# Fitting a minibinder to a ketosteroid isomerase homolog

This site on the ketosteroid isomerase homolog from Fontimonas thermophila mixes aromatic and aliphatic side chains with acidic ones. That posed a chemical problem for a 91-residue minibinder, because covering nonpolar surface can also strip water from neighboring charges.

Target sequence: MRVEQLPGAVKPLMDLKLAEHIRISGEPSESADADAVAAVVADFHQALQENYREGVLRLFDPSAVVFESGYAEMLDDYVATHLDADLLFAATVKREVLHSEVSVAGDLAYVLTQAASHGSFEGNRIDLRNTETMLLRRIDGQWKIVHIHWSGHDRTSANR

Starting binder sequence: MIDIEKEAEKYKTPRDQMDYLRKVFKELSKQGKFTKEELRKFYAGFIGPQGYSPISGDMSDEEVRKKVKEMIKFLKEMIKEIEKREKKEKQ

Folding the sequences together gives this model.
């Protein structure tokens, strides 16, 4: 049940779950870690927009797995096939973050993002509400992406 | 000489046929058979990036069947291009 037209119903449910999960937020080291984690996710999308392939790749741990539409791609598969489409998509489709939540627990973090994407992609008009889950680990002193899950709802056509 | 159209027809529904065709694409992609531009066009037309799906879950069987036909045409053309490139490399 998604009732985004009812501002209190969806947001309180999501906020309640995350708030209860992140009860220790506000400690200086965790706040700095949360900022660093958020920066990695922002850098990922900025690198996509800049068509900066190496800028994307350096943010991943080699063991990373990408999920989308019921499919799973190891990082090598993602780099060989999916990444070029993401670069092109980001170049022609404007993304607006609607909501983002960061949670850090030791050397593990996750970022939950809801976004709206608008534009054109390979001749298709894009009007998308998309969700993104990123999992990150601190590895050798740096936060690295180990998992991404993308999903979306295309609003372009009633028959889509 | 695998006829992907005849192999796809062994599946009962258009969505099962699409699943077969996606497996064909993935296998050829893992073998390094496609150029980057061929991969990009395939994703734009049939898979979609970052949560975009050109074949949504609410499409009717008739709409998916149209996409199956487009994908068969696309894959046939790309297989021909792959074979052409491989013959040229052996010369």
């Amino acid at each position: 049940m998604r009732v985004e037209q009812l501002p209190g119903a969806v947001k309180p449910l999501m906020d309640l779950k995350l708030a209860e999960h992140i009860r220790i937020s506000g400690e200086p080291s965790e706040s700095a870690d949360a900022d660093a984690v958020a920066a990695v996710v922002a850098d990922f999308h900025q690198a996509l927009q800049e068509n900066y392939r190496e800028g994307v790749l350096r943010l991943f741990d080699p063991s990373a797995v990408v999920f989308e539409s019921g499919y799973a791609e190891m990082l090598d598969d993602y780099v060989a096939t999916h990444l070029d489409a993401d670069l092109l998509f980001a170049a022609t489709v404007k993304r607006e973050v609607l909501h983002s939540e960061v949670s850090v627990a030791g050397d593990l973090a996750y970022v939950l993002t809801q976004a709206a994407s608008h534009g054109s992609f390979e001749g298709n008009r894009i009007d998308l509400r998309n969700t993104e889950t990123m999992l990150l680990r601190r590895i050798d002193g740096q936060w690295k992406i180990v998992h991404i899950h993308w999903s979306g709802h295309d609003r372009t056509s009633a028959n889509r | 000489m695998i006829d992907i159209e005849k192999e796809a027809e062994k599946y009962k529904t258009p969505r099962d046929q699409m699943d077969y065709l996606r497996k064909v694409f993935k296998e050829l992609s893992k073998q390094g058979k496609f150029t980057k531009e061929e991969l990009r066009k395939f994703y734009a037309g049939f898979i979609g990036p970052q949560g975009y799906s050109p074949i949504s879950g609410d499409m009717s069987d008739e709409e998916v069947r149209k996409k199956v036909k487009e994908m068969i045409k696309f894959l046939k053309e790309m297989i021909k291009e792959i074979e052409k490139r491989e013959k040229k490399e052996k010369q």

All structures and outcomes here were computed, so they are plausible predictions that no measurement has verified. Each mutant was built on and compared with the template, meaning the best design up to that point.

## The binder's loop and the target's aromatic patch

The first mutant combined P49R and D58S in the binder's loop. P49 had rested against target A85, D86, F89 and F121, and D58 against target R160. The pair left the predicted hold looser, and the template was kept. The mutant could not be placed reliably, so no contacts explained the loss.

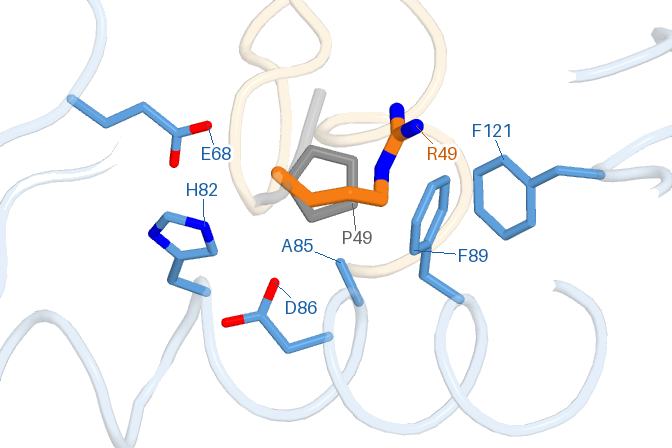
P49R is shown near target A85, D86, F89 and F121, with the old side chain gray, the new one orange and target residues blue. Here and below, any dashes link polar atoms that lie close in one sampled model; the text counts only contacts that most of the models share.

A44S and Q50K came next. A44, in the binder's third helix, had touched target F121 and E122, while loop residue Q50 lay against target D86, F89 and W150, with a backbone hydrogen bond to E68. Carrying both, the binder was predicted to be weaker, and neither was retained. Its position was uncertain, but burying a charged lysine among aromatic rings may have been costly.

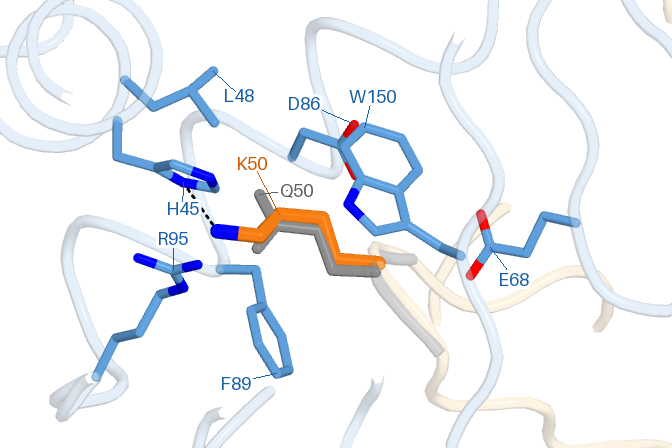
Q50K is shown with target E68, D86, F89 and W150.

Q50M replaced the same glutamine, alongside K36R at a third-helix lysine that had only grazed target D84. This mutant was predicted to outbind the template and took its place. M50 kept the glutamine's contacts and added target L48, while R36 formed a salt bridge with target D84, despite lying near the positive target R53. Methionine's flexible, nonpolar chain plausibly suited its surroundings, although either substitution could have supplied the gain.

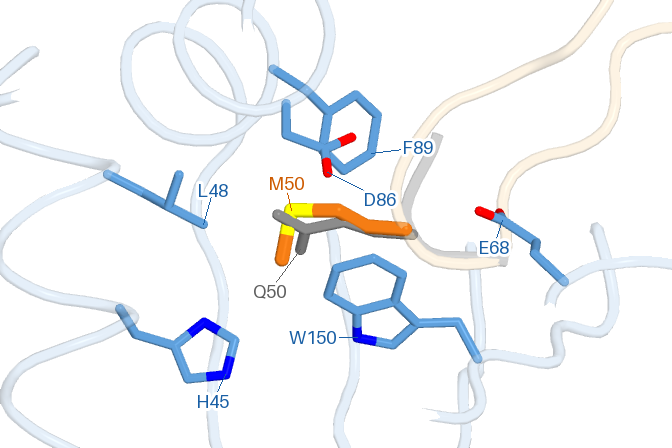
Q50M is shown with target L48, D86, F89 and W150.

M50L exchanged that methionine for a branched residue, and Y52M replaced a loop tyrosine lying against target F89, F121 and I126. In silico, this looked like a large downgrade, and it was discarded. No dependable structure emerged. Both replacements were hydrophobic, suggesting that shape mattered too.

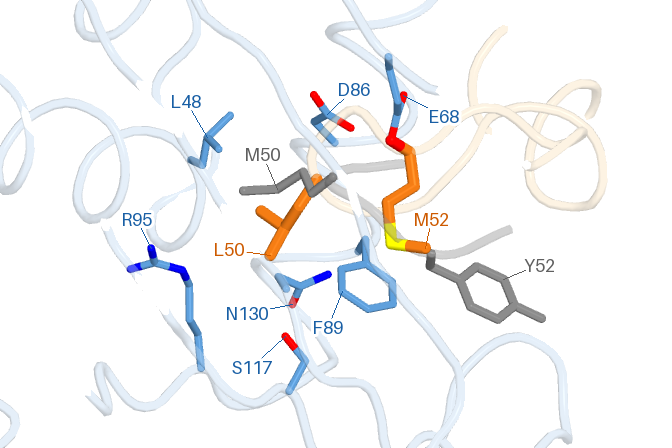
M50L and Y52M are shown with target L48, E68, D86 and F89.

Another mutant paired M50Y with Y43L. In the third helix, Y43 had hydrogen-bonded to target E73 and T81 and nestled against T81, H82 and A85. The expected effect on affinity was detrimental, so the template stood. L43 touched target A85 and F121 without those hydrogen bonds, and Y50 reached target H45 but lost D86 and E68. Binder G51 also lost its backbone bond to target G152, so the bulkier ring may have displaced the loop.

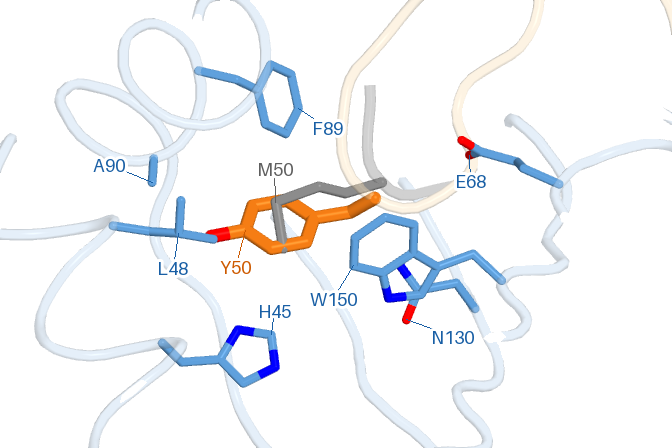
M50Y is shown with target H45, L48, F89, N130 and W150.

L39M changed a third-helix leucine resting on target T81, and P49D changed the proline beside target A85, D86, F89 and F121. On this prediction, the pair would make binding far weaker, and it was dropped. M39 still met T81, but D49 sat close to the likewise negative D86. Repulsion was a likely contributor, though the earlier arginine mutant hinted that losing proline's rigid ring also mattered.

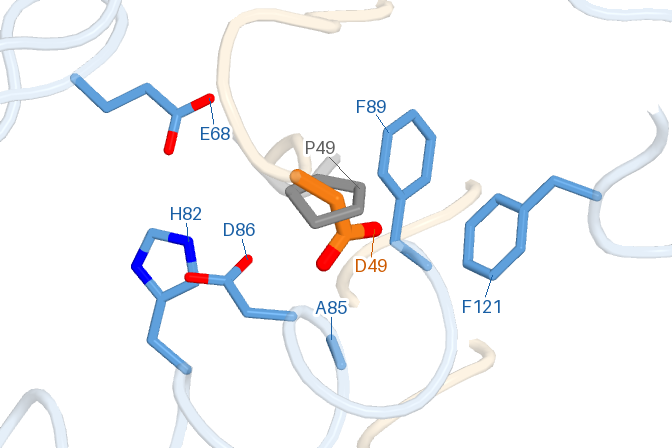
P49D is shown with target A85, D86, F89 and F121.

## The binder's second and third helices

R22Q, made alone, replaced a second-helix arginine that leaned on target Y71. It left the modelled grip looser and was not kept. Q22 hydrogen-bonded to Y71, but binder D19 lost its own bond to that tyrosine, and binder K26 lost a salt bridge to target D77. The new bond apparently did not repay those losses.

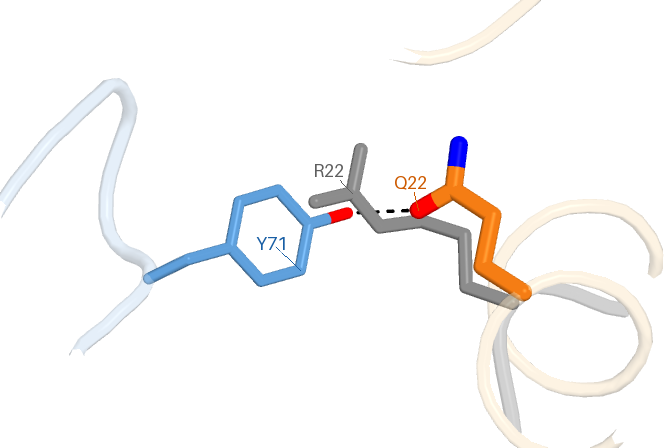
R22Q is shown beside target Y71.

L39V, also made alone, shortened the leucine on target T81. Carrying it, the binder was predicted to be stronger and became the template. V39 still touched T81, binder F25 now reached it too, and binder Y43 traded its hydrogen bond to T81 for one to target H82. The smaller side chain probably let its neighbors settle against the target helix.

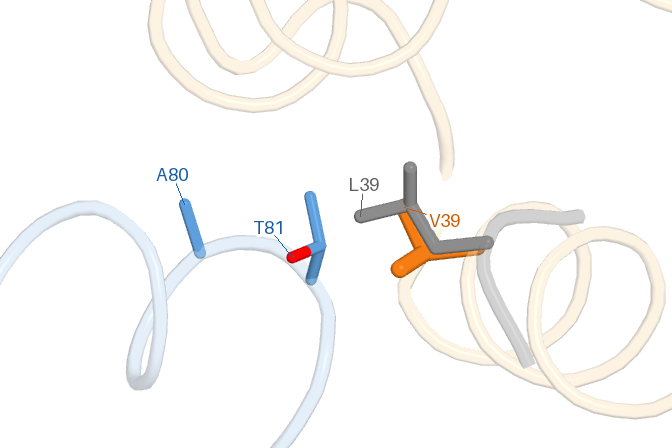
L39V is shown with target A80 and T81.

D19Y and R22F altered the second helix. D19 had hydrogen-bonded to target Y71, while R22 touched that ring and formed a salt bridge with target E73. The mutant underperformed the template in the prediction and was set aside. Both new rings lay against Y71, but that packing seemed a poor exchange for the polar interactions.

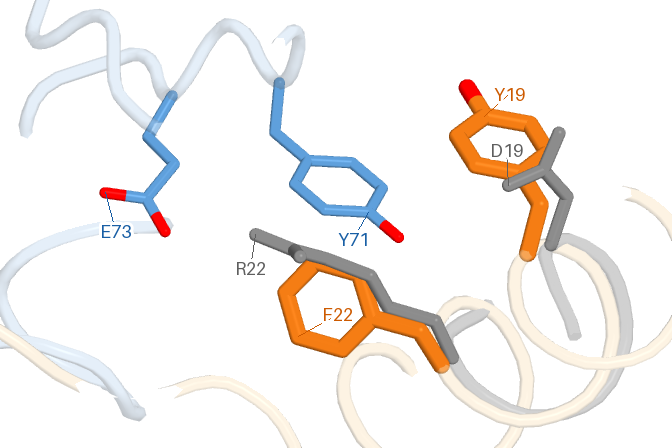
R22F and D19Y are shown with target Y71 and E73.

R40A and A44V altered the third helix, where R40 had lain against target D84 and L88, and A44 against target F121 and E122. Checked computationally, this looked like a large upgrade, and it became the template. A40 kept the arginine's partners, while V44 met target A85, L88, F89 and F121. Binder D19 and R22 lost contacts with target Y71, and binder R36 lost its salt bridge. Valine's fit into a nonpolar patch plausibly outweighed these losses, although neither substitution was tested alone.

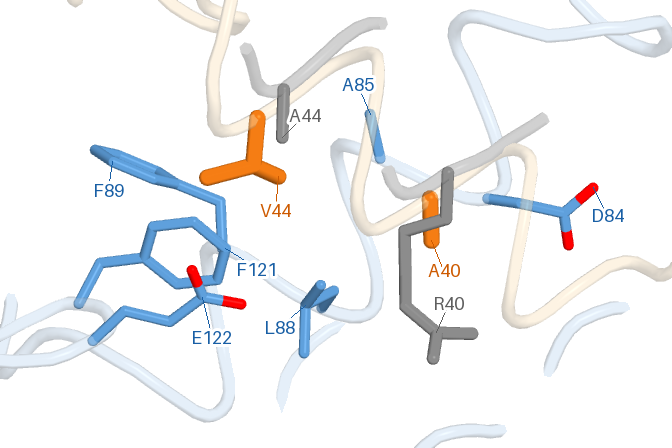
A44V and R40A are shown with target D84, A85, L88, F89 and F121.

V44E then replaced that valine, while F25Y added a hydroxyl to the second-helix ring on target T81. The computed effect on affinity was severely detrimental, and the template stayed. No trustworthy arrangement was found, but a carboxylate would probably have been poorly solvated in the valine's nonpolar surroundings.

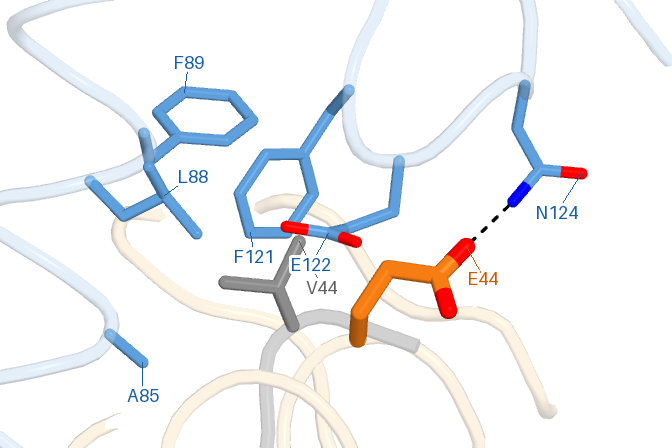
V44E is shown with target A85, L88, F89 and F121.

R36E reversed a charge lying against target R53 and D84, and V39Y enlarged the valine on target T81. By this prediction, binding would be much weaker, so both were rejected. With the complex unresolved, crowding by tyrosine and repulsion between glutamate and D84 remained only possibilities.

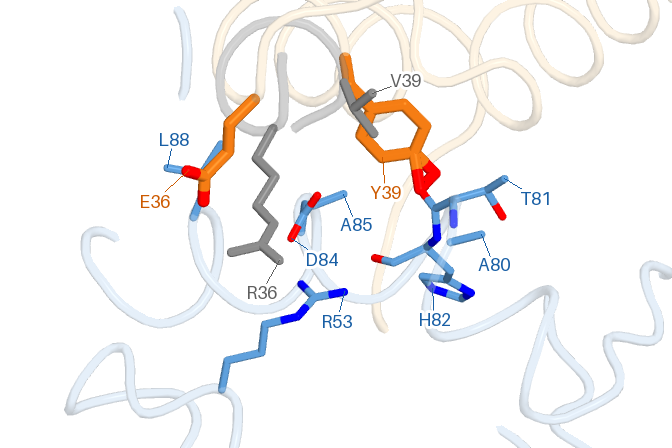
V39Y and R36E are shown with target R53, T81 and D84.

## The loop and its helical flanks

M50N changed the methionine among target L48, D86, F89 and W150, and K67S changed a fourth-helix lysine with no lasting target contact. They left the predicted hold far looser and were not adopted. N50 preserved backbone hydrogen bonds to target E68 and N130 but packed only against F89. Asparagine was probably too short and polar to fill the space.

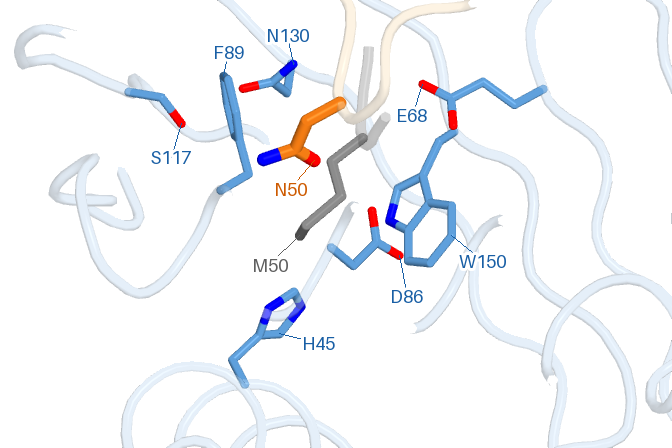
M50N is shown with target E68, F89, N130 and W150.

F25M replaced the ring on target T81, and G51E replaced a loop glycine with a backbone hydrogen bond to target E68. Carrying these, the binder was expected to be far weaker, and the template remained. The binder shifted: E51 lay against target Y71, M25 scarcely reached T81, and binder V44 lost target A85 and L88. The original arrangement may have lacked room for a side chain at position 51.

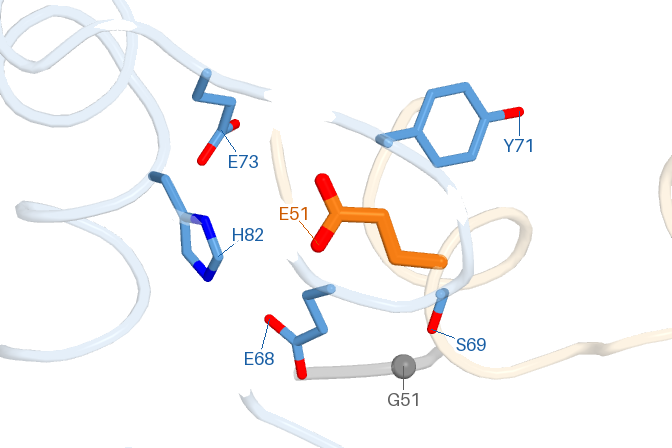
G51E is shown near target E68 and Y71, with the old binder laid onto the new pose.

F25Y returned with Y52V, changing the rings that had touched target T81 and target F89, I126 and D154, respectively. The mutant was predicted to fall far short of the template and was discarded. Y25 hydrogen-bonded to the backbone of T81, but the binder moved, leaving V52 against target L128, G152, H153 and D154. Valine perhaps could not span the gap to F89 and I126.

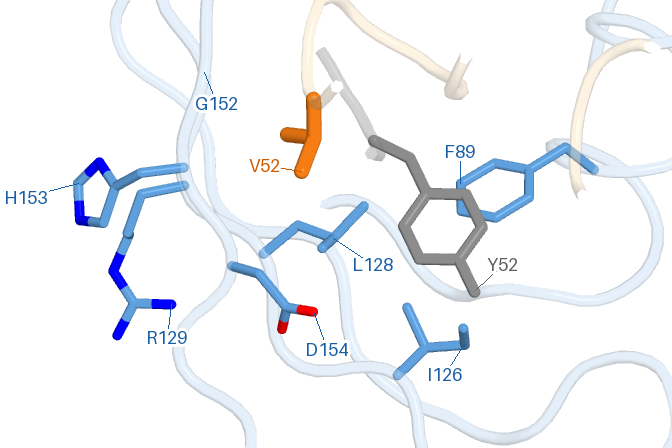
Y52V is shown with target F89, I126, L128, G152, H153 and D154.

K41D changed a third-helix lysine that skimmed target L88, F121 and E122. Its partner, Y43L, removed the tyrosine lying on target T81, H82 and A85 and bonded to H82. In silico, the pair looked like a major downgrade and went no further. No reliable contacts were available to explain it, although both mutants containing Y43L had now fared poorly.

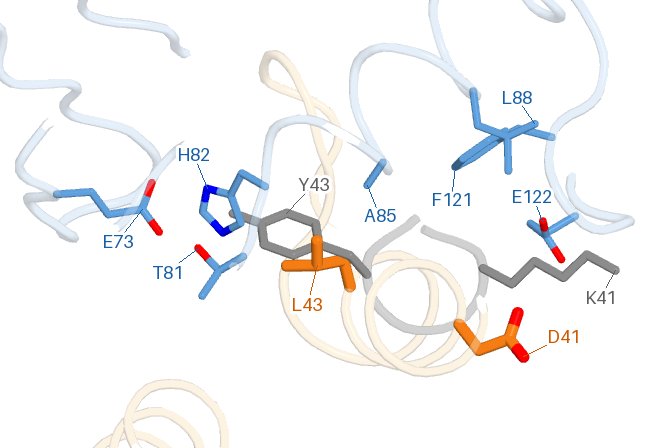
Y43L and K41D are shown with target T81, H82, A85, L88 and E122.

S53T added a methyl group to a binder loop serine that only brushed target D154. Essentially no effect on affinity was expected, and the template kept serine. Threonine made the same glancing contact, suggesting that the methyl had little to engage.

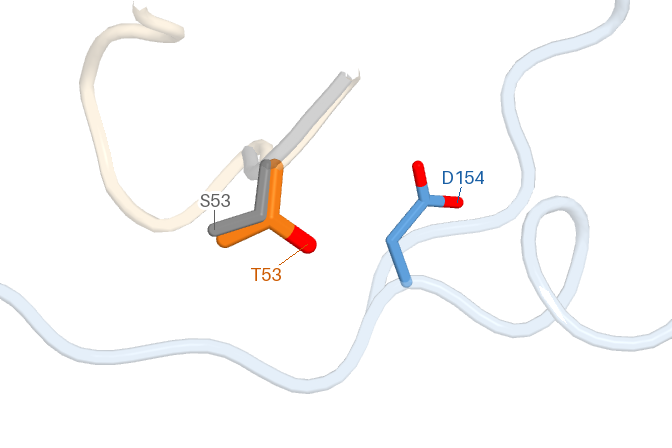
S53T is shown beside target D154.

F25R replaced the phenylalanine on target T81, and D58L replaced a loop aspartate just within reach of target R160. On this prediction, they would make binding far weaker, and neither was carried forward. The docking was too uncertain to reveal a cause, though arginine may have been a poor substitute for the ring's packing.

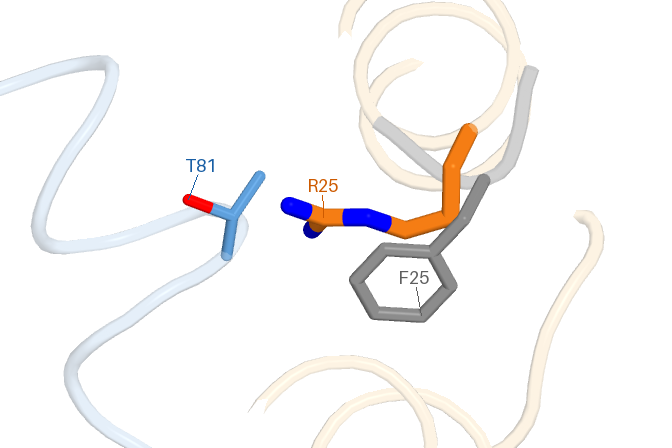
F25R is shown beside target T81.

## The whole interface

The best design carried K36R, L39V, R40A, A44V and Q50M. Its interface was modelled with confidence, and it was predicted to bind far better than the starting design.

Final binder sequence: MIDIEKEAEKYKTPRDQMDYLRKVFKELSKQGKFTREEVAKFYVGFIGPMGYSPISGDMSDEEVRKKVKEMIKFLKEMIKEIEKREKKEKQ

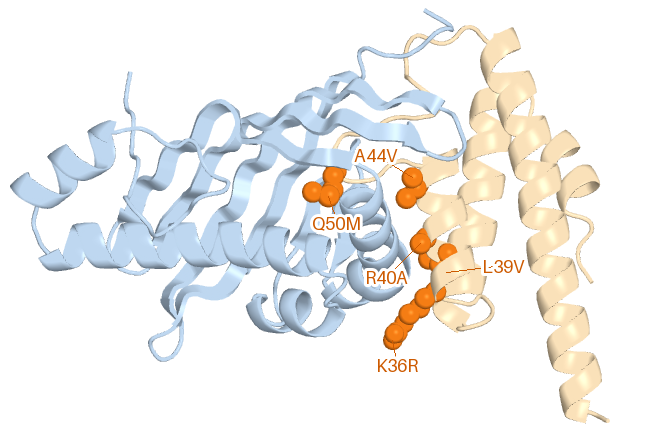
The final complex is shown with the target pale blue, the binder pale orange and side chains that differ from the start as orange spheres.

The predictions favored a closely fitted, largely nonpolar surface around target F89. On the binder, that meant valine at 44, proline at 49, methionine at 50 reaching target L48 and W150, and tyrosine at 52 reaching target I126. Glycine at 51 shared in the loop's backbone hydrogen bonding to target E68. Along the target helix bearing T81, they favored a binder with phenylalanine at 25, compact residues at 39 and 40, and a hydrogen-bonding tyrosine at 43.

They disfavored mutants that put charges at binder positions 25, 44 or 49 through 51, enlarged 39, removed the rings at 43 or 52, or replaced the arginine at 22. Because most substitutions came in pairs, these preferences were largely inferred, and valine at 39 was the only predicted gain isolated to one residue.